An arginine on a β-strand, with glutamates for neighbors, is the landmark of this site, and beside it a helix offers a mix of acidic and hydrophobic side chains. The target is an ISAs1 family transposase from Chromatiaceae, possibly just one domain of it, and the binder is a 72-residue minibinder.

Target sequence: AMGAQVKIAALIRARGADYVLALKGNQGTLAAEVEEAFIDADVRDYAGYRSELVETVETGHGRRETRRYRTLGNLEAVPQRAAWQDMNMIGMVESEREVNDKLTRELRFYIGSIGLEAATFARAVRTHWTVENQLH

Starting binder: MSEVEKELLKKYEKKAEKFVEKMKKKGKLKPKKEKRFRLFKMYDDKGNKYFMYFDVDKNGNILEPSFYKVIN

Computed backbone of the complex, before any changes:
């Protein structure tokens, strides 16, 4: 399963397109490396990393959603990236959703071939910029 | 704070205290403006993974932690 995603990423890149893929549970080693890279970056106040952050807030219909999109480059801390063609960034999305005084906080991790501009990453996530969408 | 978050805090309290002391010794708890720290991974009884965050204000006060559930 992990090998299939690597091949799909390579196919996307061969066609001149970019991927932004959410990390899945069956990518345990990569997921752990990505998570640890963000932990290390935070501890270092991002010294030694390239990074950008953007925050969005959306309200309506009794709902408030805040999302913080962070990109990270200089990926020496992610050895598994070598198996992925043109993995130029990893991404993290912190989501806070308030509905009827209930606050849900979630964290999602991504890998991608795009650059480090956080607005571009946010747009890709919001539009469901996935390998399946790009191949179909 | 939810019941799961209260349980996580109790379970990982010592680890969180050690992290805070480490950061204090490194002089990182005196930011010029409010700063959020991402501490470490935690697991509940069902195996769900969380990250605990805390904020430090410009005076060095540690604020109540936030817990983010990791979605895969």
């Amino acid at each position: 399963a992990m090998g299939a995603q690597v091949k799909i990423a390579a196919l996307i890149r061969a066609r001149g397109a970019d991927y932004v893929l959410a990390l899945k549970g069956n990518q345990g080693t990569l997921a752990a490396e990505v998570e640890e890279a963000f932990i290390d970056a935070d501890v270092r106040d991002y010294a030694g990393y390239r990074s950008e952050l953007v925050e969005t807030v959306e309200t309506g219909h009794g709902r408030r959603e805040t999302r913080r999109y962070r990109t990270l480059g200089n990926l020496e801390a992610v050895p598994q990236r070598a198996a992925w063609q043109d993995m130029n960034m990893i991404g993290m999305v912190e989501s806070e959703r308030e509905v009827n005084d209930k606050l849900t906080r979630e964290l999602r991790f991504y890998i991608g071939s795009i650059g480090l501009e956080a607005a571009t990453f946010a747009r890709a996530v919001r539009t469901h910029w996935t390998v399946e969408n790009q191949l179909h | 704070m939810s019941e799961v978050e209260k349980e996580l805090l109790k379970k990982y309290e010592k680890k969180a205290e050690k992290f805070v002391e480490k950061m204090k010794k490194k002089g990182k708890l005196k930011p010029k403006k409010e700063k959020r720290f991402r501490l470490f991974k935690m697991y509940d009884d069902k195996g769900n993974k969380y990250f605990m965050y805390f904020d430090v204000d410009k005076n060095g006060n540690i604020l109540e932690p936030s817990f983010y559930k990791v979605i895969n």

All the structures and binding effects described here come from computation, not from measurement.

That arginine is the target's Arg105. In the starting model, the binder's fourth strand runs alongside it, with binder Lys69 and Ile71 making backbone hydrogen bonds to the target's Arg105–Leu107 stretch. Binder Tyr53 and Tyr68 reach target Glu94, binder Phe51 sits among target Glu35, Ile39, Leu107 and Phe109, and the binder's first helix leans on target Val43. Each step makes an edit to the incumbent, the best design so far, and is judged against it.

The first step, F67D, scores below the starting design. Binder residue 67 lies on the fourth strand and only grazes target Arg105, whether it is Phe or Asp. Elsewhere, binder Glu5 gains a salt bridge to Arg105, but links from binder Arg36, Arg38 and Tyr68 to the target drop away. The ring may matter mainly to the binder's own structure.

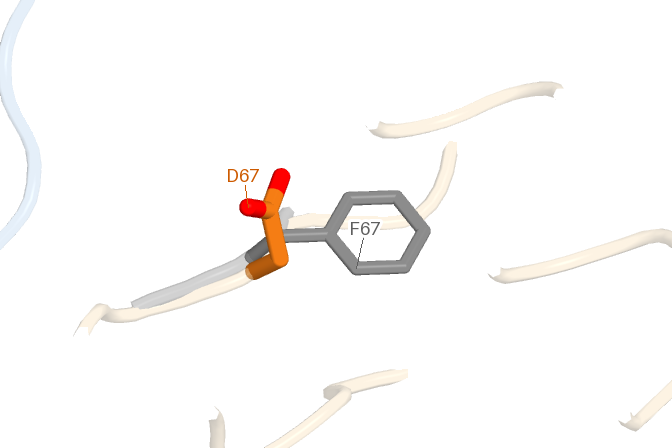
F67D is shown with no target residue near enough to draw; close-ups color the old side chain gray, the new one orange and target residues blue. These views use one predicted model apiece and draw its polar contacts as dashes; only those that persist from model to model count as bonds in the text.

K49I, on the binder's second strand, leaves the score about where it was. Lys49 forms a salt bridge with target Glu35, which isoleucine only brushes, while binder Val70 picks up contact with target Leu107. That salt bridge looks dispensable.

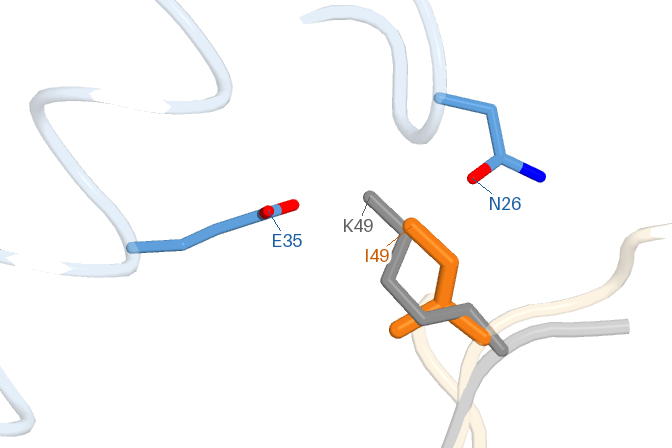
K49I is shown with target Asn26 and Glu35.

F67E is strongly disfavored by the calculation. Glutamate makes as little contact with target Arg105 as the ring does. Binder Arg38 loses its hold on target Met92 and Glu94, although binder Lys41 now meets target Ile39. As with aspartate, a charge in place of the ring may unsettle the binder's sheet.

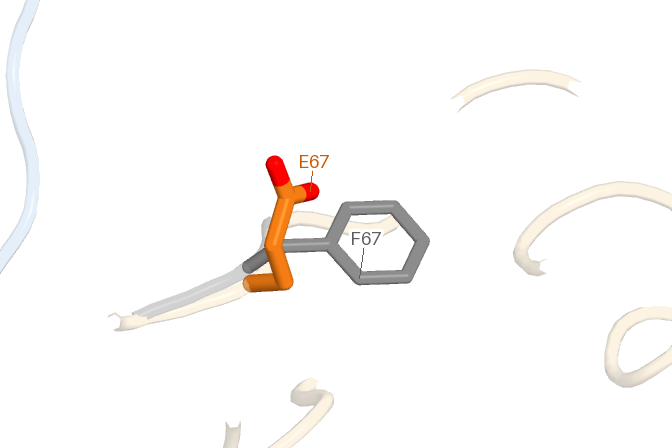
F67E appears without target residues, as none is close enough.

With S66E, the design scores above the incumbent and takes its place. Binder Ser66, on the fourth strand, simply rests against target Arg105; glutamate keeps that contact and adds a salt bridge. The new charge pair probably explains the gain, which comes despite the proximity of the target's like-charged Glu96. Binder Arg36 also loses its salt bridge to Glu96, and binder Arg38 its hydrogen bond to the backbone of target Phe38.

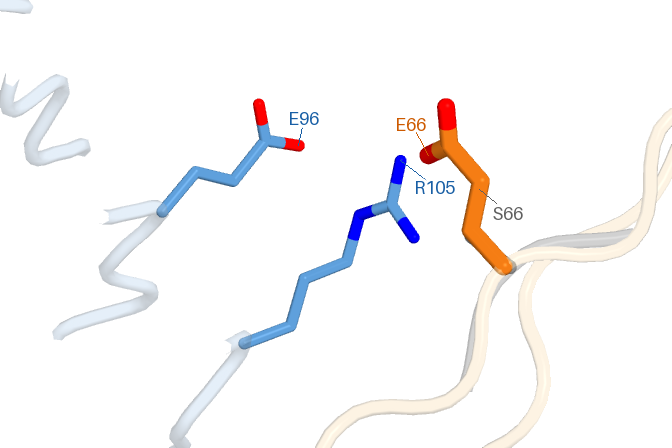
S66E is shown with target Glu96 and Arg105.

Shortening the new side chain with E66D makes no real difference. Aspartate still pairs with target Arg105 and no longer crowds target Glu96. The negative charge seems to count for more than the length, and the incumbent keeps Glu66.

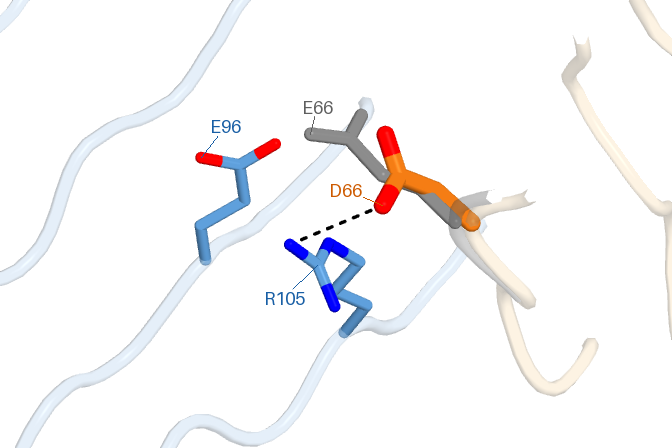
E66D is drawn beside target Glu96 and Arg105.

R38Q, on the binder's first strand, scores level with the incumbent. By this point binder Arg38 lies against target Asp42 and forms a salt bridge with it. Glutamine hardly reaches Asp42, so the pair appears to add little, as is common for salt bridges open to water.

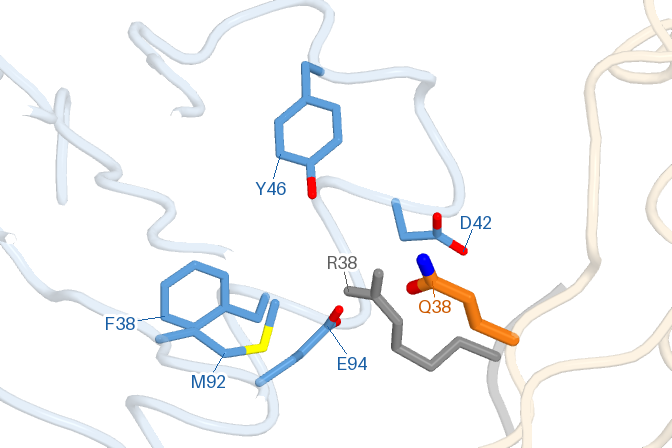
R38Q is shown among target Phe38, Asp42, Tyr46, Met92 and Glu94.

The calculation disfavors Y68E. Binder Tyr68 spreads from the fourth strand over target Glu94, Glu96, Arg105 and Glu106, hydrogen bonding to Glu96 and to the target's Arg68. Glutamate gives up those bonds and puts a negative charge near Glu94, and binder Tyr53 loses its packing there too. Charge repulsion and the missing ring could both contribute.

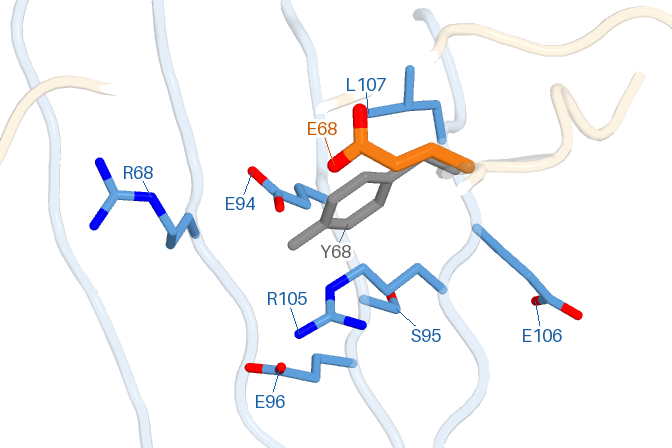
Y68E is shown with target residues including Arg68, Glu94, Glu96 and Arg105.

F67L comes out about even with the incumbent. Leucine, like phenylalanine, scarcely meets target Arg105, and the only new contact is between binder Lys28 and target Val43. Set against the acidic replacements, this suggests that position 67 needs hydrophobic bulk, though not necessarily a ring.

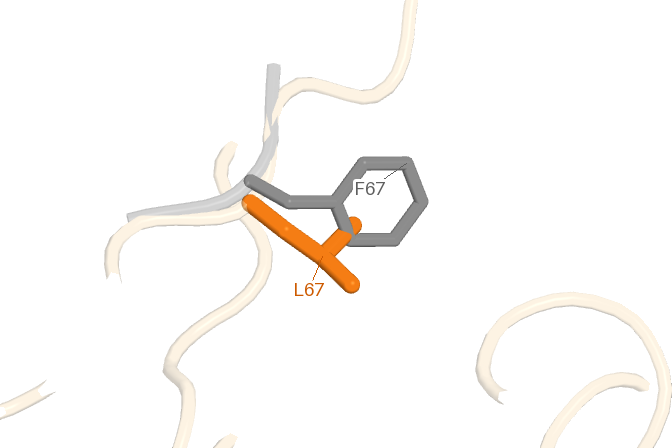
F67L is drawn alone, with no target residue in range.

F67E returns, now on the design carrying Glu66, and scores far below it. The contact with target Arg105 remains marginal, and binder Lys32 gains a salt bridge to target Asp45. The interface contacts do not explain a drop this large, which again hints at a cause within the binder.

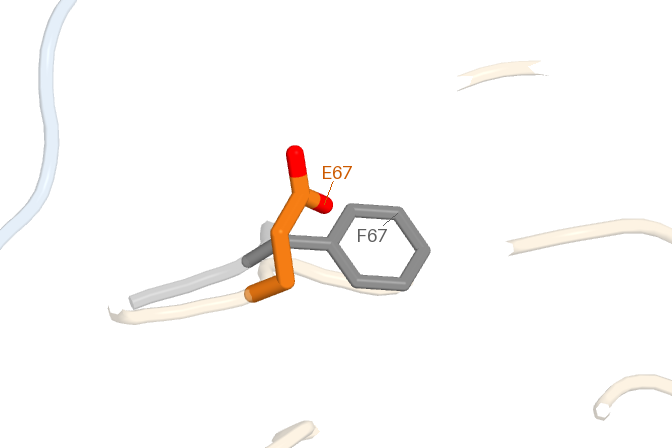
F67E is shown on the Glu66 design, with no target residue near enough to include.

M23Q, in the binder's first helix, is favored by the calculation and becomes the incumbent. Met23 has only a glancing contact with target Val43 at this stage, whereas glutamine settles against it. Other contacts form as well: binder Phe19 with target Ile39, binder Leu39 with target Phe38, and a salt bridge from binder Lys28 to target Asp40. The benefit may come from a better seating of the binder along the target's helix as much as from the amide itself.

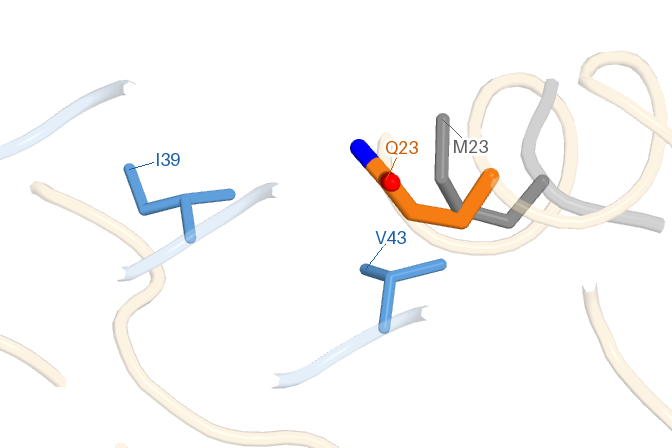
M23Q is shown with target Ile39 and Val43, the old binder laid onto the new pose.

Y68F scores much the same as the incumbent. Phenylalanine covers the same target residues as tyrosine but cannot hydrogen bond to target Arg68 or Glu96. Since losing the hydroxyl is tolerated and glutamate is not, the broad, uncharged ring is probably what counts.

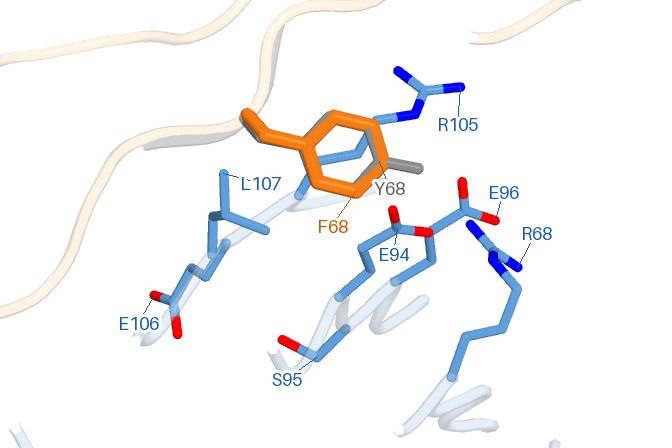
Y68F is drawn with target residues including Arg68, Glu94, Glu96 and Arg105.

The calculation is indifferent to L39T, on the binder's first strand. Leucine nestles among target Phe38, Ile39 and Met92, while the smaller threonine touches Ile39 and Asp42. Binder Phe19 also parts from target Ile39, and binder Lys28 from target Asp40, so neither of these recently gained contacts seems essential.

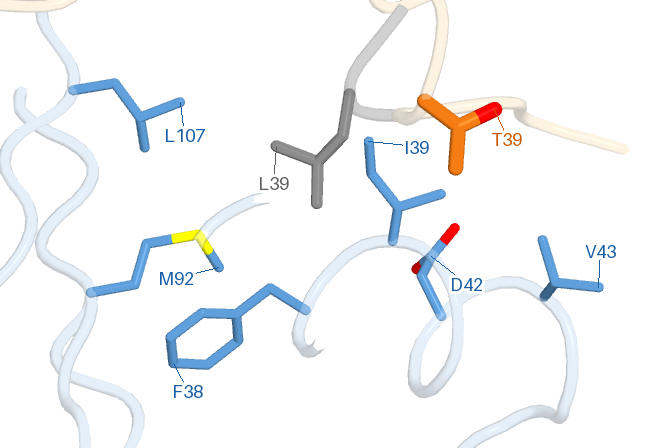
L39T is shown with target residues including Phe38, Ile39, Asp42 and Met92.

R38K neither raises nor lowers the score appreciably. Lysine stays against target Asp42, but a backbone hydrogen bond replaces the salt bridge. With arginine, glutamine and lysine all comparable, this binder position looks permissive toward long polar side chains.

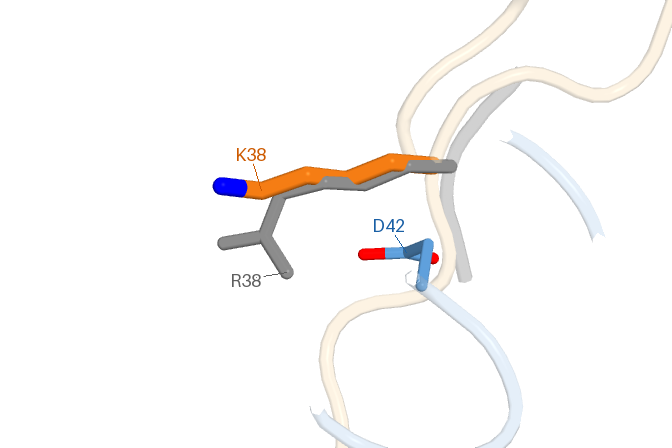
R38K is shown next to target Asp42.

F67Y scores below the incumbent. Tyrosine gets no better purchase on target Arg105, while binder Phe19 loses target Ile39 and binder Leu39 loses target Phe38 and Met92. Perhaps even a hydroxyl is unwelcome in a spot that helps hold the binder's shape, which would fit both the tolerance of leucine and the cost of the acids.

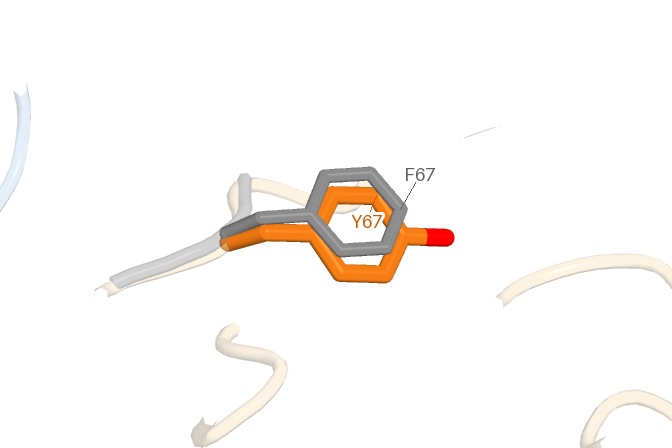
F67Y is pictured without target residues, since none lies close enough.

For K28Y, in a binder loop, the result is essentially a tie. Lys28 pairs with target Asp40 but also lies against the like-charged target Arg44. Tyrosine exchanges that for contact with target Val43 and Arg44, including a hydrogen bond to the arginine, with no net predicted benefit.

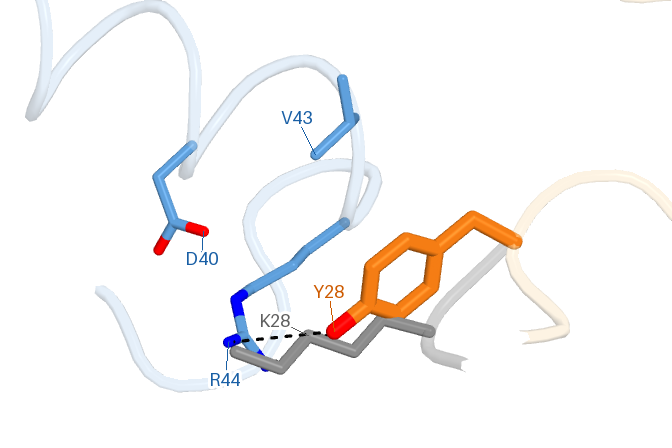
K28Y is shown with target Asp40, Val43 and Arg44.

V70I, on the fourth strand, is disfavored by the calculation. Binder Val70 only skims target Leu107, and isoleucine makes fuller contact with both Leu107 and target Phe109. Yet binder Phe19, Lys28 and Arg38 each lose an interaction with the target's helix. The extra bulk may nudge the binder out of position, gaining contact locally at a cost elsewhere.

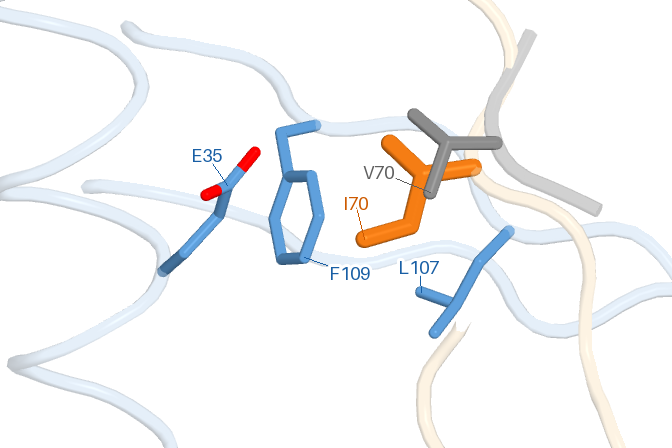
V70I is drawn with target Glu35, Leu107 and Phe109.

Q23N scores on a par with the incumbent. Asparagine rests on target Val43 just as glutamine does, so either amide appears to serve at this point on the binder's helix.

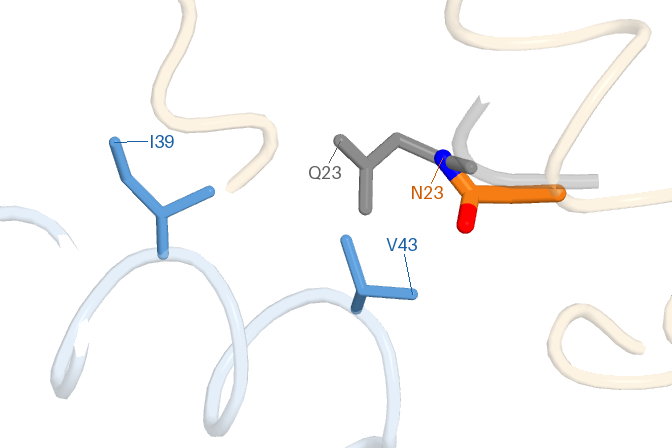
Q23N is shown beside target Ile39 and Val43.

The loop edit L29I has little effect on the score. Binder Leu29 is at the fringe of target Val43, and isoleucine has no consistent target contact. Binder Phe19 slips off target Ile39, again without an evident cost.

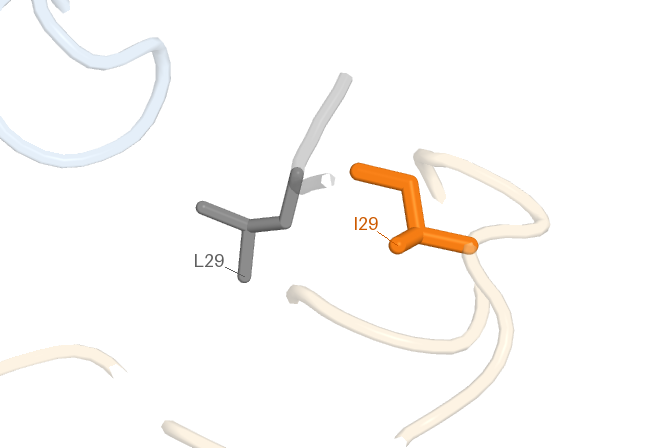
L29I is shown with the old binder laid onto the new pose and no target residue in range.

K28Q is neither favored nor disfavored. Glutamine gives up the salt bridge to target Asp40, removes the like charge near target Arg44, and only lightly touches Val43 and Arg44. Loss and relief may cancel, or this loop position may simply matter little.

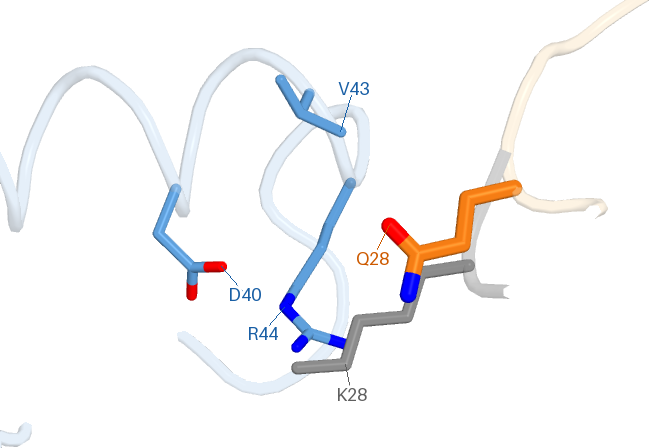
K28Q is shown with target Asp40, Val43 and Arg44.

The best design overall is M23Q/S66E. It scores above the start, and its interface is predicted with confidence.

Final binder: MSEVEKELLKKYEKKAEKFVEKQKKKGKLKPKKEKRFRLFKMYDDKGNKYFMYFDVDKNGNILEPEFYKVIN

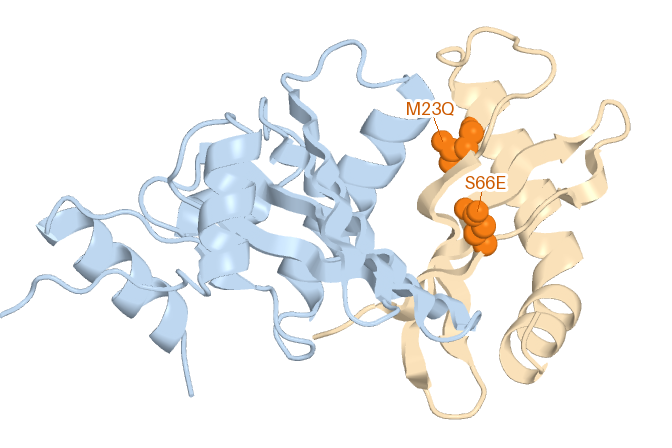
The final complex is shown with the target in pale blue, the binder in pale orange and the side chains that differ from the start as orange spheres.

For this target, the predictions favor a binder that pairs a strand with the target's Arg105–Leu107 backbone, here through residues 69 and 71, and presents well-matched side chains around it. Binder position 66 does best with an acid, Glu or Asp, facing target Arg105. Position 68 suits an aromatic ring, Tyr or Phe, laid over target Glu94 and Glu96. At position 23, Gln or Asn against target Val43 is preferred to Met. Binder Phe51, among target Ile39, Leu107 and Phe109, and binder Tyr53, at target Glu94, also carry the modelled interface, though no edit tests them.

The predictions argue against an acid at binder position 68, against enlarging Val70 to Ile, and above all against charge at position 67, which hardly meets the target yet fares best as Phe or Leu and worse even as Tyr. The salt bridges from binder positions 28, 38 and 49 can each be given up with little change in predicted binding. Of the charge pairs edited directly, the one the calculation rewards is with target Arg105.